The starting design was a 94-residue minibinder that lay against its target, a bacterial glutaredoxin family protein, mainly along its third helix. All interfaces described here were generated by a model, and the effects on binding were predicted from them rather than measured.

Target: MADEKKVVLFALSTCPACKKTKALLNELGVEAVVVDLDTVDRESRDKLLEEVRKFNPRETFPTLVINKGEKVVVGYSDEEIREALS

Starting design: SPLLEEFIREFLSYAKRMFRKAGLEPSDEFIEAVKEFVEYMYEEFAEAKDPEMATEEAIHNFLWLLQRYGVKVEDEEDLKELKKLMKRMMKAVQ

Co-folded model of the target and the binder:
């Protein structure tokens, strides 16, 4: 049984906390869909922001979403991210 | 709280200057968004376990808020001013 998690990271490409989150996911060998909202066109961004609001009403970054919202980590926290992925 | 109101005023003043430097006028919607942002960050800062990371997150999320409303802050001195203001708020609530 592949215990495969669906991991989506909503991020900003220039944000240090987002970069640290990406680095931790890579260290853990986690395959994630990374969405850098500052790199997409406005129409796509607005739709993606609606998705972010479902999990984080403050629309802040990074926002890490696991298994369609089963677990959500807002901001960078090494401990919380490791726990959410365990 | 009087301390929170002081920071709301300071972040609003900063944001309004960035808008006007860009040739724009801040909307009432934007002004409310800044107030809500500062209220939220004030609470998060008081409980932050990693003040340095929380401050960096707040800086970049505030810059993103400005950008959502049409203002991209690129001037190095303006960025330094925001960083100093955010650090001062962190120290004040810790």
């Amino acid at each position: 049984m592949a215990d495969e998690k669906k991991v989506v990271l909503f991020a900003l490409s220039t944000c240090p906390a987002c970069k640290k989150t990406k680095a931790l996911l890579n260290e853990l060998g986690v395959e994630a869909v990374v969405v850098d909202l500052d790199t997409v066109d406005r129409e796509s961004r607005d739709k993606l922001l609606e998705e972010v609001r479902k999990f984080n009403p403050r629309e802040t970054f990074p926002t890490l979403v696991i298994n369609k919202g089963e677990k959500v980590v807002v901001g960078y926290s090494d401990e919380e991210i490791r726990e959410a992925l365990s | 709280s009087p301390l929170l109101e002081e920071f709301i005023r300071e972040f609003l003043s900063y944001a309004k200057r960035m808008f006007r430097k860009a040739g724009l006028e801040p909307s009432d919607e934007f002004i409310e968004a800044v107030k809500e942002f500062v209220e939220y960050m004030y609470e998060e800062f008081a409980e932050a376990k990693d003040p340095e990371m929380a401050t960096e997150e707040a800086i970049h999320n505030f810059l993103w808020l400005l950008q959502r409303y049409g203002v991209k802050v690129e001037d190095e001195e303006d960025l330094k001013e925001l960083k100093k203001l955010m650090k001062r708020m962190m120290k004040a609530v810790q």

Along helix 3, binder M53, E57 and H60 covered target C15, P16, A17, K20, G75 and Y76. Binder N61 met the target loop at T60 and F61, W64 sat among nonpolar and charged side chains, and R68 paired with target E59. From helix 2, binder Y40 reached target R58. Each candidate was made from the best design so far, called the reference, and compared with it.

## Candidate 1: E57D

Binder E57 lay against target A17 and G75 and hydrogen-bonded to the backbone of Y76. With aspartate there, predicted affinity fell sharply, and the reference was kept. The complex could not be modelled reliably. Aspartate has the same charge but is one methylene shorter, so lost reach may have been the problem.

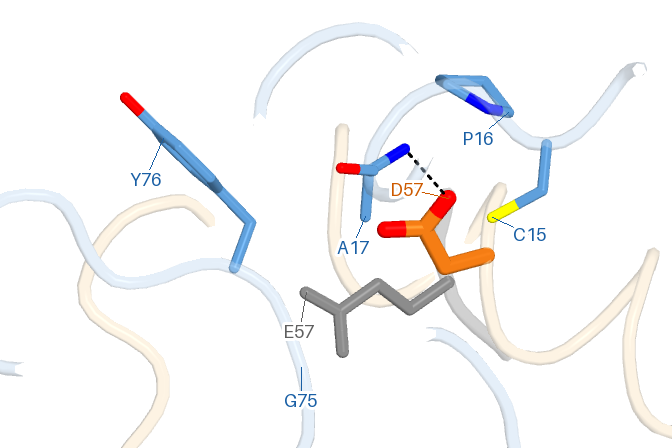
E57D with target C15, P16, A17, G75 and Y76, showing the old side chain in gray, the new one in orange and target residues in blue. Only one of the repeated predictions is pictured each time, with dashes for its possible hydrogen bonds; the text goes by what most predictions agree on, which may be fewer bonds.

## Candidate 2: E57M

Methionine replaced the same glutamate, removing the carboxylate that bonded to target Y76. Predicted binding was about the same, and E57 stayed. M57 touched only target A17, which suggests that nonpolar contact could make up for the missing hydrogen bond.

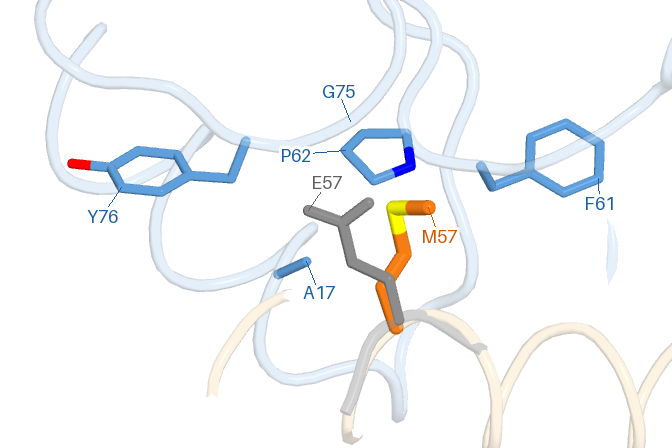
E57M among target A17, F61, P62, G75 and Y76.

## Candidate 3: Q67F

Binder Q67, on helix 3, had no consistent contact with the target. The phenylalanine variant was expected to be a much stronger binder and became the reference. F67 rested against target R45. An aromatic ring can lie along an arginine's aliphatic stem or its flat, charged tip, so the mutation probably extended the interface.

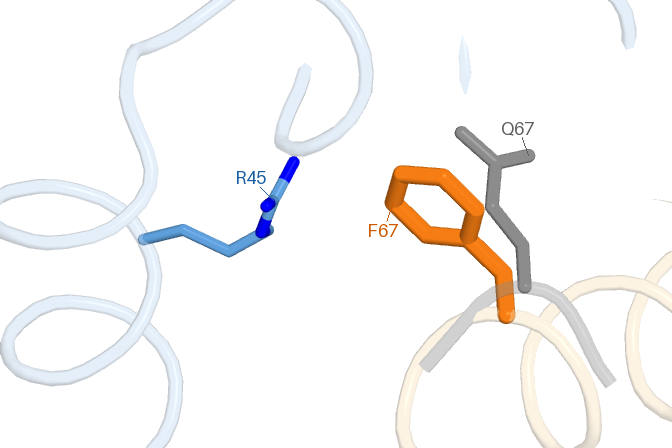
Q67F beside target R45.

## Candidate 4: R68H

Binder R68 formed a salt bridge with target E59 and touched L49, while lying near the like charge of R53. Histidine made predicted binding far weaker and was not kept. No dependable placement of the binder emerged. Shorter and mostly neutral, histidine presumably gave up the salt bridge, a loss that outweighed any relief from repulsion.

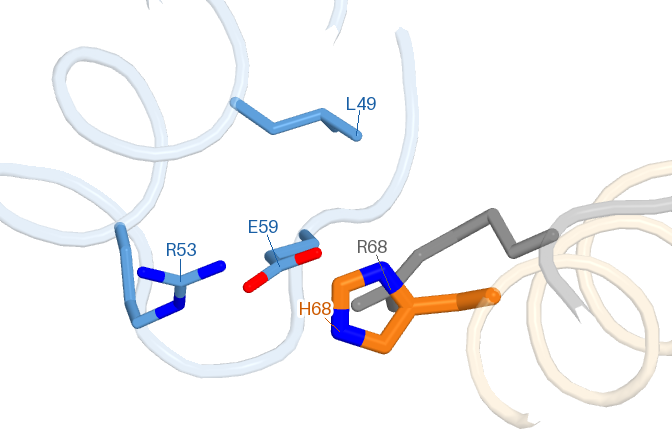
R68H with target L49, R53 and E59.

## Candidate 5: H60Y

In the middle of helix 3, binder H60 contacted target C15 and P16. Predicted affinity rose with tyrosine, and the mutation was carried forward. Y60 kept both contacts and added target T14, so the larger ring probably covered more of the stretch where the target's loop turns into a helix.

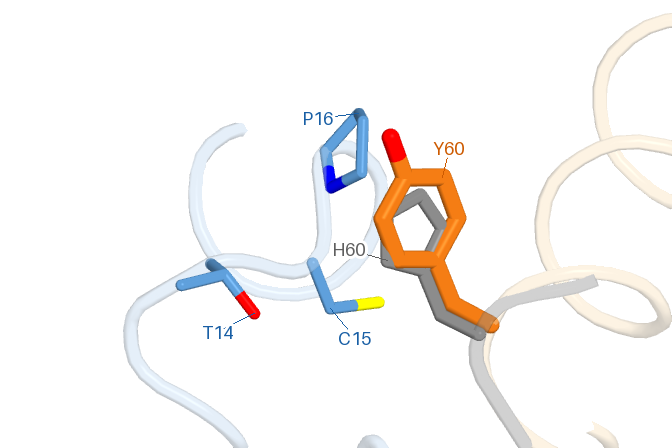
H60Y against target T14, C15 and P16.

## Candidate 6: N61S

Binder N61 sat against target T60 and hydrogen-bonded to the backbone of F61. The serine variant was expected to be a much weaker binder, so N61 remained. Its binding geometry was uncertain. Serine can also form hydrogen bonds, but its hydroxyl may fall short of a backbone that asparagine's amide could reach.

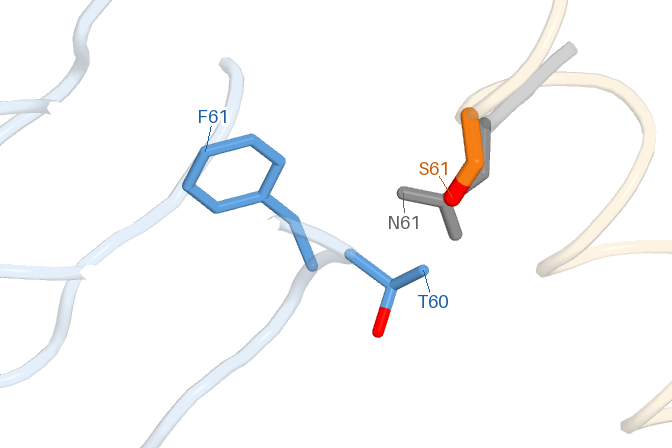
N61S next to target T60 and F61.

## Candidate 7: E57R

Arginine reversed the charge of binder E57, the residue facing target A17, G75 and Y76. Predicted affinity hardly moved, and the reference stood. R57 still touched A17 and G75 but hydrogen-bonded to the backbone of target F61 in place of Y76. Elsewhere, binder Y40 gained contact with target T60, and binder M53 lost target Y76. These exchanges apparently balanced, implying that the site did not demand a negative charge.

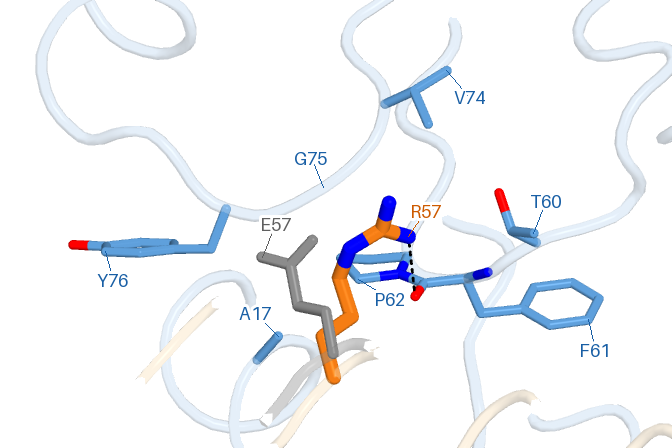
E57R with nearby target residues, including A17, F61, G75 and Y76.

## Candidate 8: E57K

Lysine put a different positive group in place of binder E57 and its bond to the target Y76 backbone. Predicted binding was far weaker, and the mutation was dropped. There was no trustworthy model of the complex to explain this. Lysine's compact amine may be harder to accommodate than arginine's broad guanidinium, but charge alone cannot account for the difference.

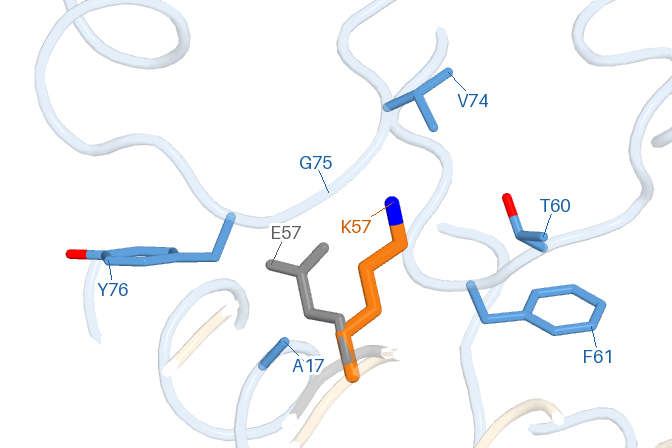
E57K among target A17, T60, F61, V74, G75 and Y76.

## Candidate 9: W64T

In the reference, binder W64 touched target L12, L37, D38, R45, L49 and F61. With threonine, predicted affinity fell steeply, so W64 was retained. The binder could not be positioned with confidence. A small, branched, polar side chain probably left much of this largely nonpolar pocket unfilled.

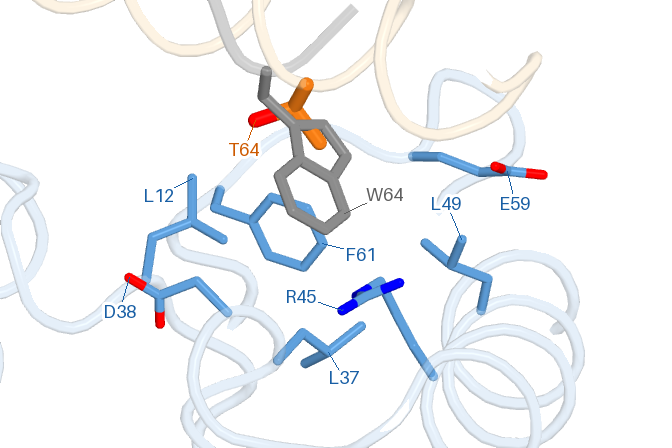
W64T with target L12, L37, D38, R45, L49, E59 and F61.

## Candidate 10: Y40N

On helix 2, binder Y40 leaned on target R58. Asparagine gave stronger predicted binding, and this candidate became the reference. N40 still touched R58, while binder E43 and E44 both gained salt bridges to that arginine, with E44 also resting against it. The benefit may have been indirect, with removal of the bulky ring letting R58 approach acidic residues already present on the binder.

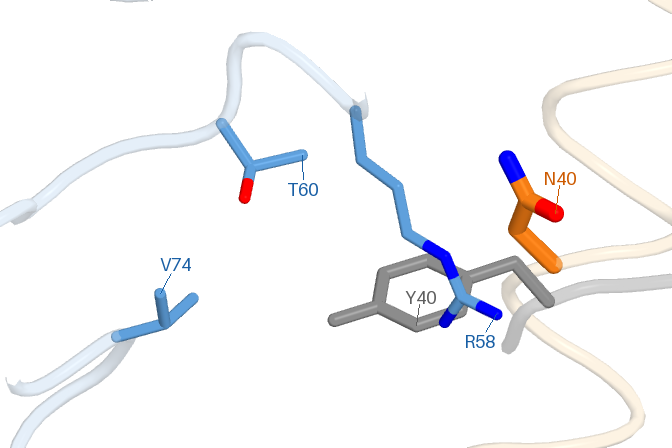
Y40N near target R58, T60 and V74.

## Candidate 11: M53L

Early in helix 3, binder M53 spanned target A17, K20 and Y76. The leucine variant was expected to be a weaker binder and was set aside. L53 kept only the contact with Y76. Although similarly nonpolar, leucine is shorter and branched, and it apparently offered nothing in return for losing A17 and K20.

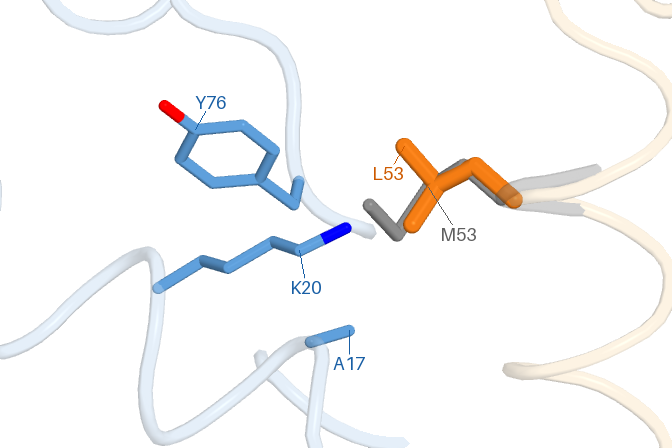
M53L facing target A17, K20 and Y76.

## Candidate 12: Y60F

Phenylalanine removed the hydroxyl from binder Y60, which covered target T14, C15 and P16. Predicted affinity fell, and tyrosine stayed. F60 touched the same residues, so the contacts did not explain the loss. The hydroxyl seemed to matter, although no specific hydrogen bond was identified for it.

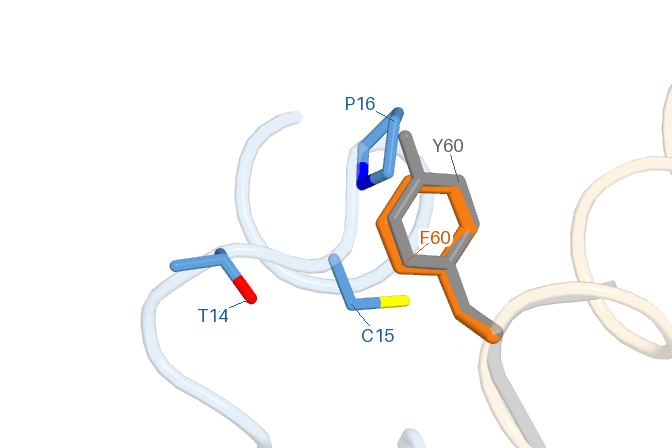
Y60F alongside target T14, C15 and P16.

## Candidate 13: E57W

Tryptophan brought a large ring to the place where binder E57 met target A17, G75 and Y76. Predicted binding was much weaker, leaving the reference unchanged. W57 lost those partners, instead touching target T60 and hydrogen-bonding to the backbone of F61. Target R58 also lost its salt bridge with binder E43 and its packing against E44. The rigid indole may have fitted poorly enough to disturb the helix 2 contacts.

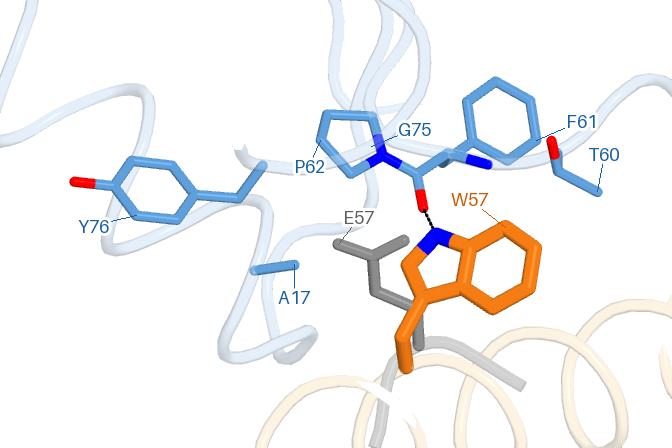
E57W amid target A17, T60, F61, P62, G75 and Y76.

## Candidate 14: W64F

Phenylalanine replaced binder W64 in the pocket formed by target L12, L37, D38, R45, L49 and F61. Predicted affinity rose, making this the reference. F64 kept all those contacts except L49, and binder F67 regained a contact with target R45 that had lapsed in the previous reference. The smaller ring may have filled the pocket adequately while letting both phenylalanines settle around R45.

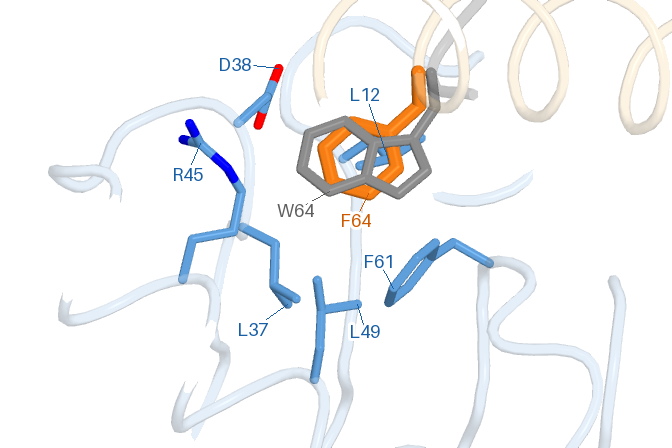
W64F surrounded by target L12, L37, D38, R45, L49 and F61.

## Candidate 15: F64I

Binder F64, in contact with target L12, L37, D38, R45 and F61, was changed to isoleucine. This variant was expected to be a far weaker binder, and F64 was kept. Modelling gave no reliable bound arrangement. Together with W64T, the result suggests that the pocket favored a flat aromatic ring over a short side chain branched near the backbone, even a nonpolar one.

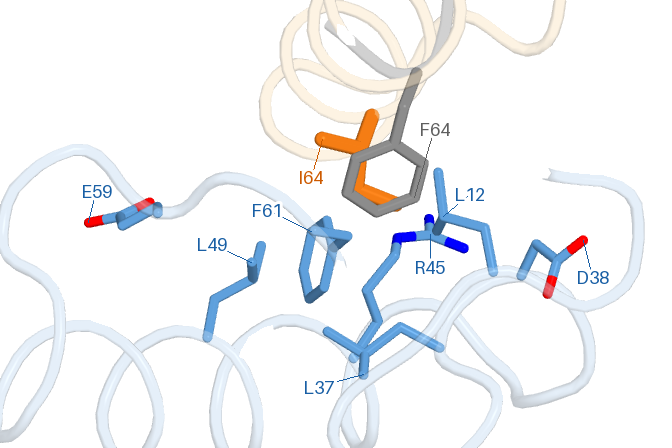
F64I with target L12, L37, D38, R45, L49, E59 and F61.

## Candidate 16: E56D

Binder E56, on helix 3, rested on target P16. Shortening it to aspartate left predicted binding essentially unchanged, and the mutation was not adopted. D56 only grazed the proline, so this contact probably contributed little.

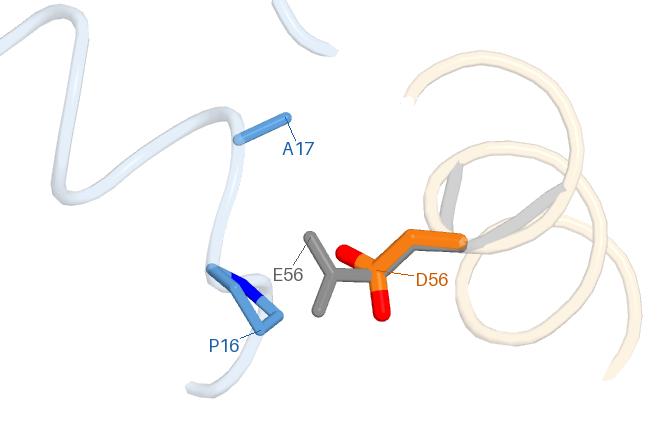
E56D beside target P16 and A17.

## Candidate 17: M53E

Glutamate introduced a charge where binder M53 touched target A17, K20 and Y76. Predicted affinity stayed about level, and M53 remained. E53 lost A17 but kept Y76 and formed a salt bridge with K20, while binder N40 gained a backbone hydrogen bond with target R58. Unlike leucine, glutamate seemed to repay the lost packing with polar interactions.

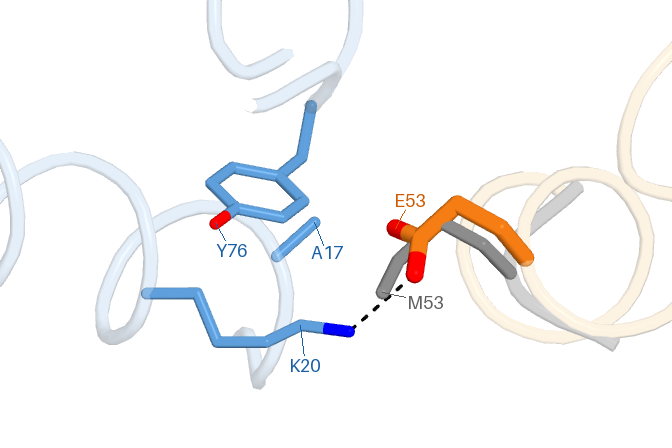
M53E with target A17, K20 and Y76.

## The best design and what the target favored

The best design was candidate 14, carrying Y40N/H60Y/W64F/Q67F. Its interface was modelled with confidence, and its predicted binding was far stronger than that of the starting design.

Final design: SPLLEEFIREFLSYAKRMFRKAGLEPSDEFIEAVKEFVENMYEEFAEAKDPEMATEEAIYNFLFLLFRYGVKVEDEEDLKELKKLMKRMMKAVQ

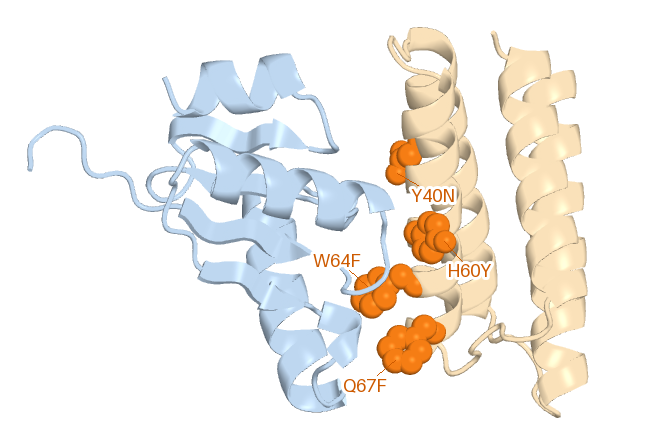
The whole final complex, with the target in pale blue, the binder in pale orange and the side chains of Y40N/H60Y/W64F/Q67F as orange spheres.

The predictions favored a row of aromatic side chains on binder helix 3. Position 64 did best with phenylalanine in the pocket around target L12, L37 and F61, with tryptophan next. Phenylalanine at 67 added contact with target R45, and tyrosine at 60 outperformed both histidine and phenylalanine over target T14, C15 and P16.

Around these rings, the predictions favored polar groups able to reach their partners: binder N61 for the target F61 backbone, and binder R68 for target E59. On helix 2, asparagine was preferred to tyrosine at 40, with binder E43 and E44 pairing with target R58. Other binder positions allowed some choice. Position 53 accepted methionine or glutamate, both of which engaged target K20 and Y76, position 56 took either acidic residue, and position 57 tolerated glutamate, methionine or arginine.

The changes to avoid, with the largest predicted losses, were threonine or isoleucine at 64, serine at 61, histidine at 68, and aspartate, lysine or tryptophan at 57. Leucine at 53 carried a smaller but clear predicted cost, despite its chemical resemblance to methionine.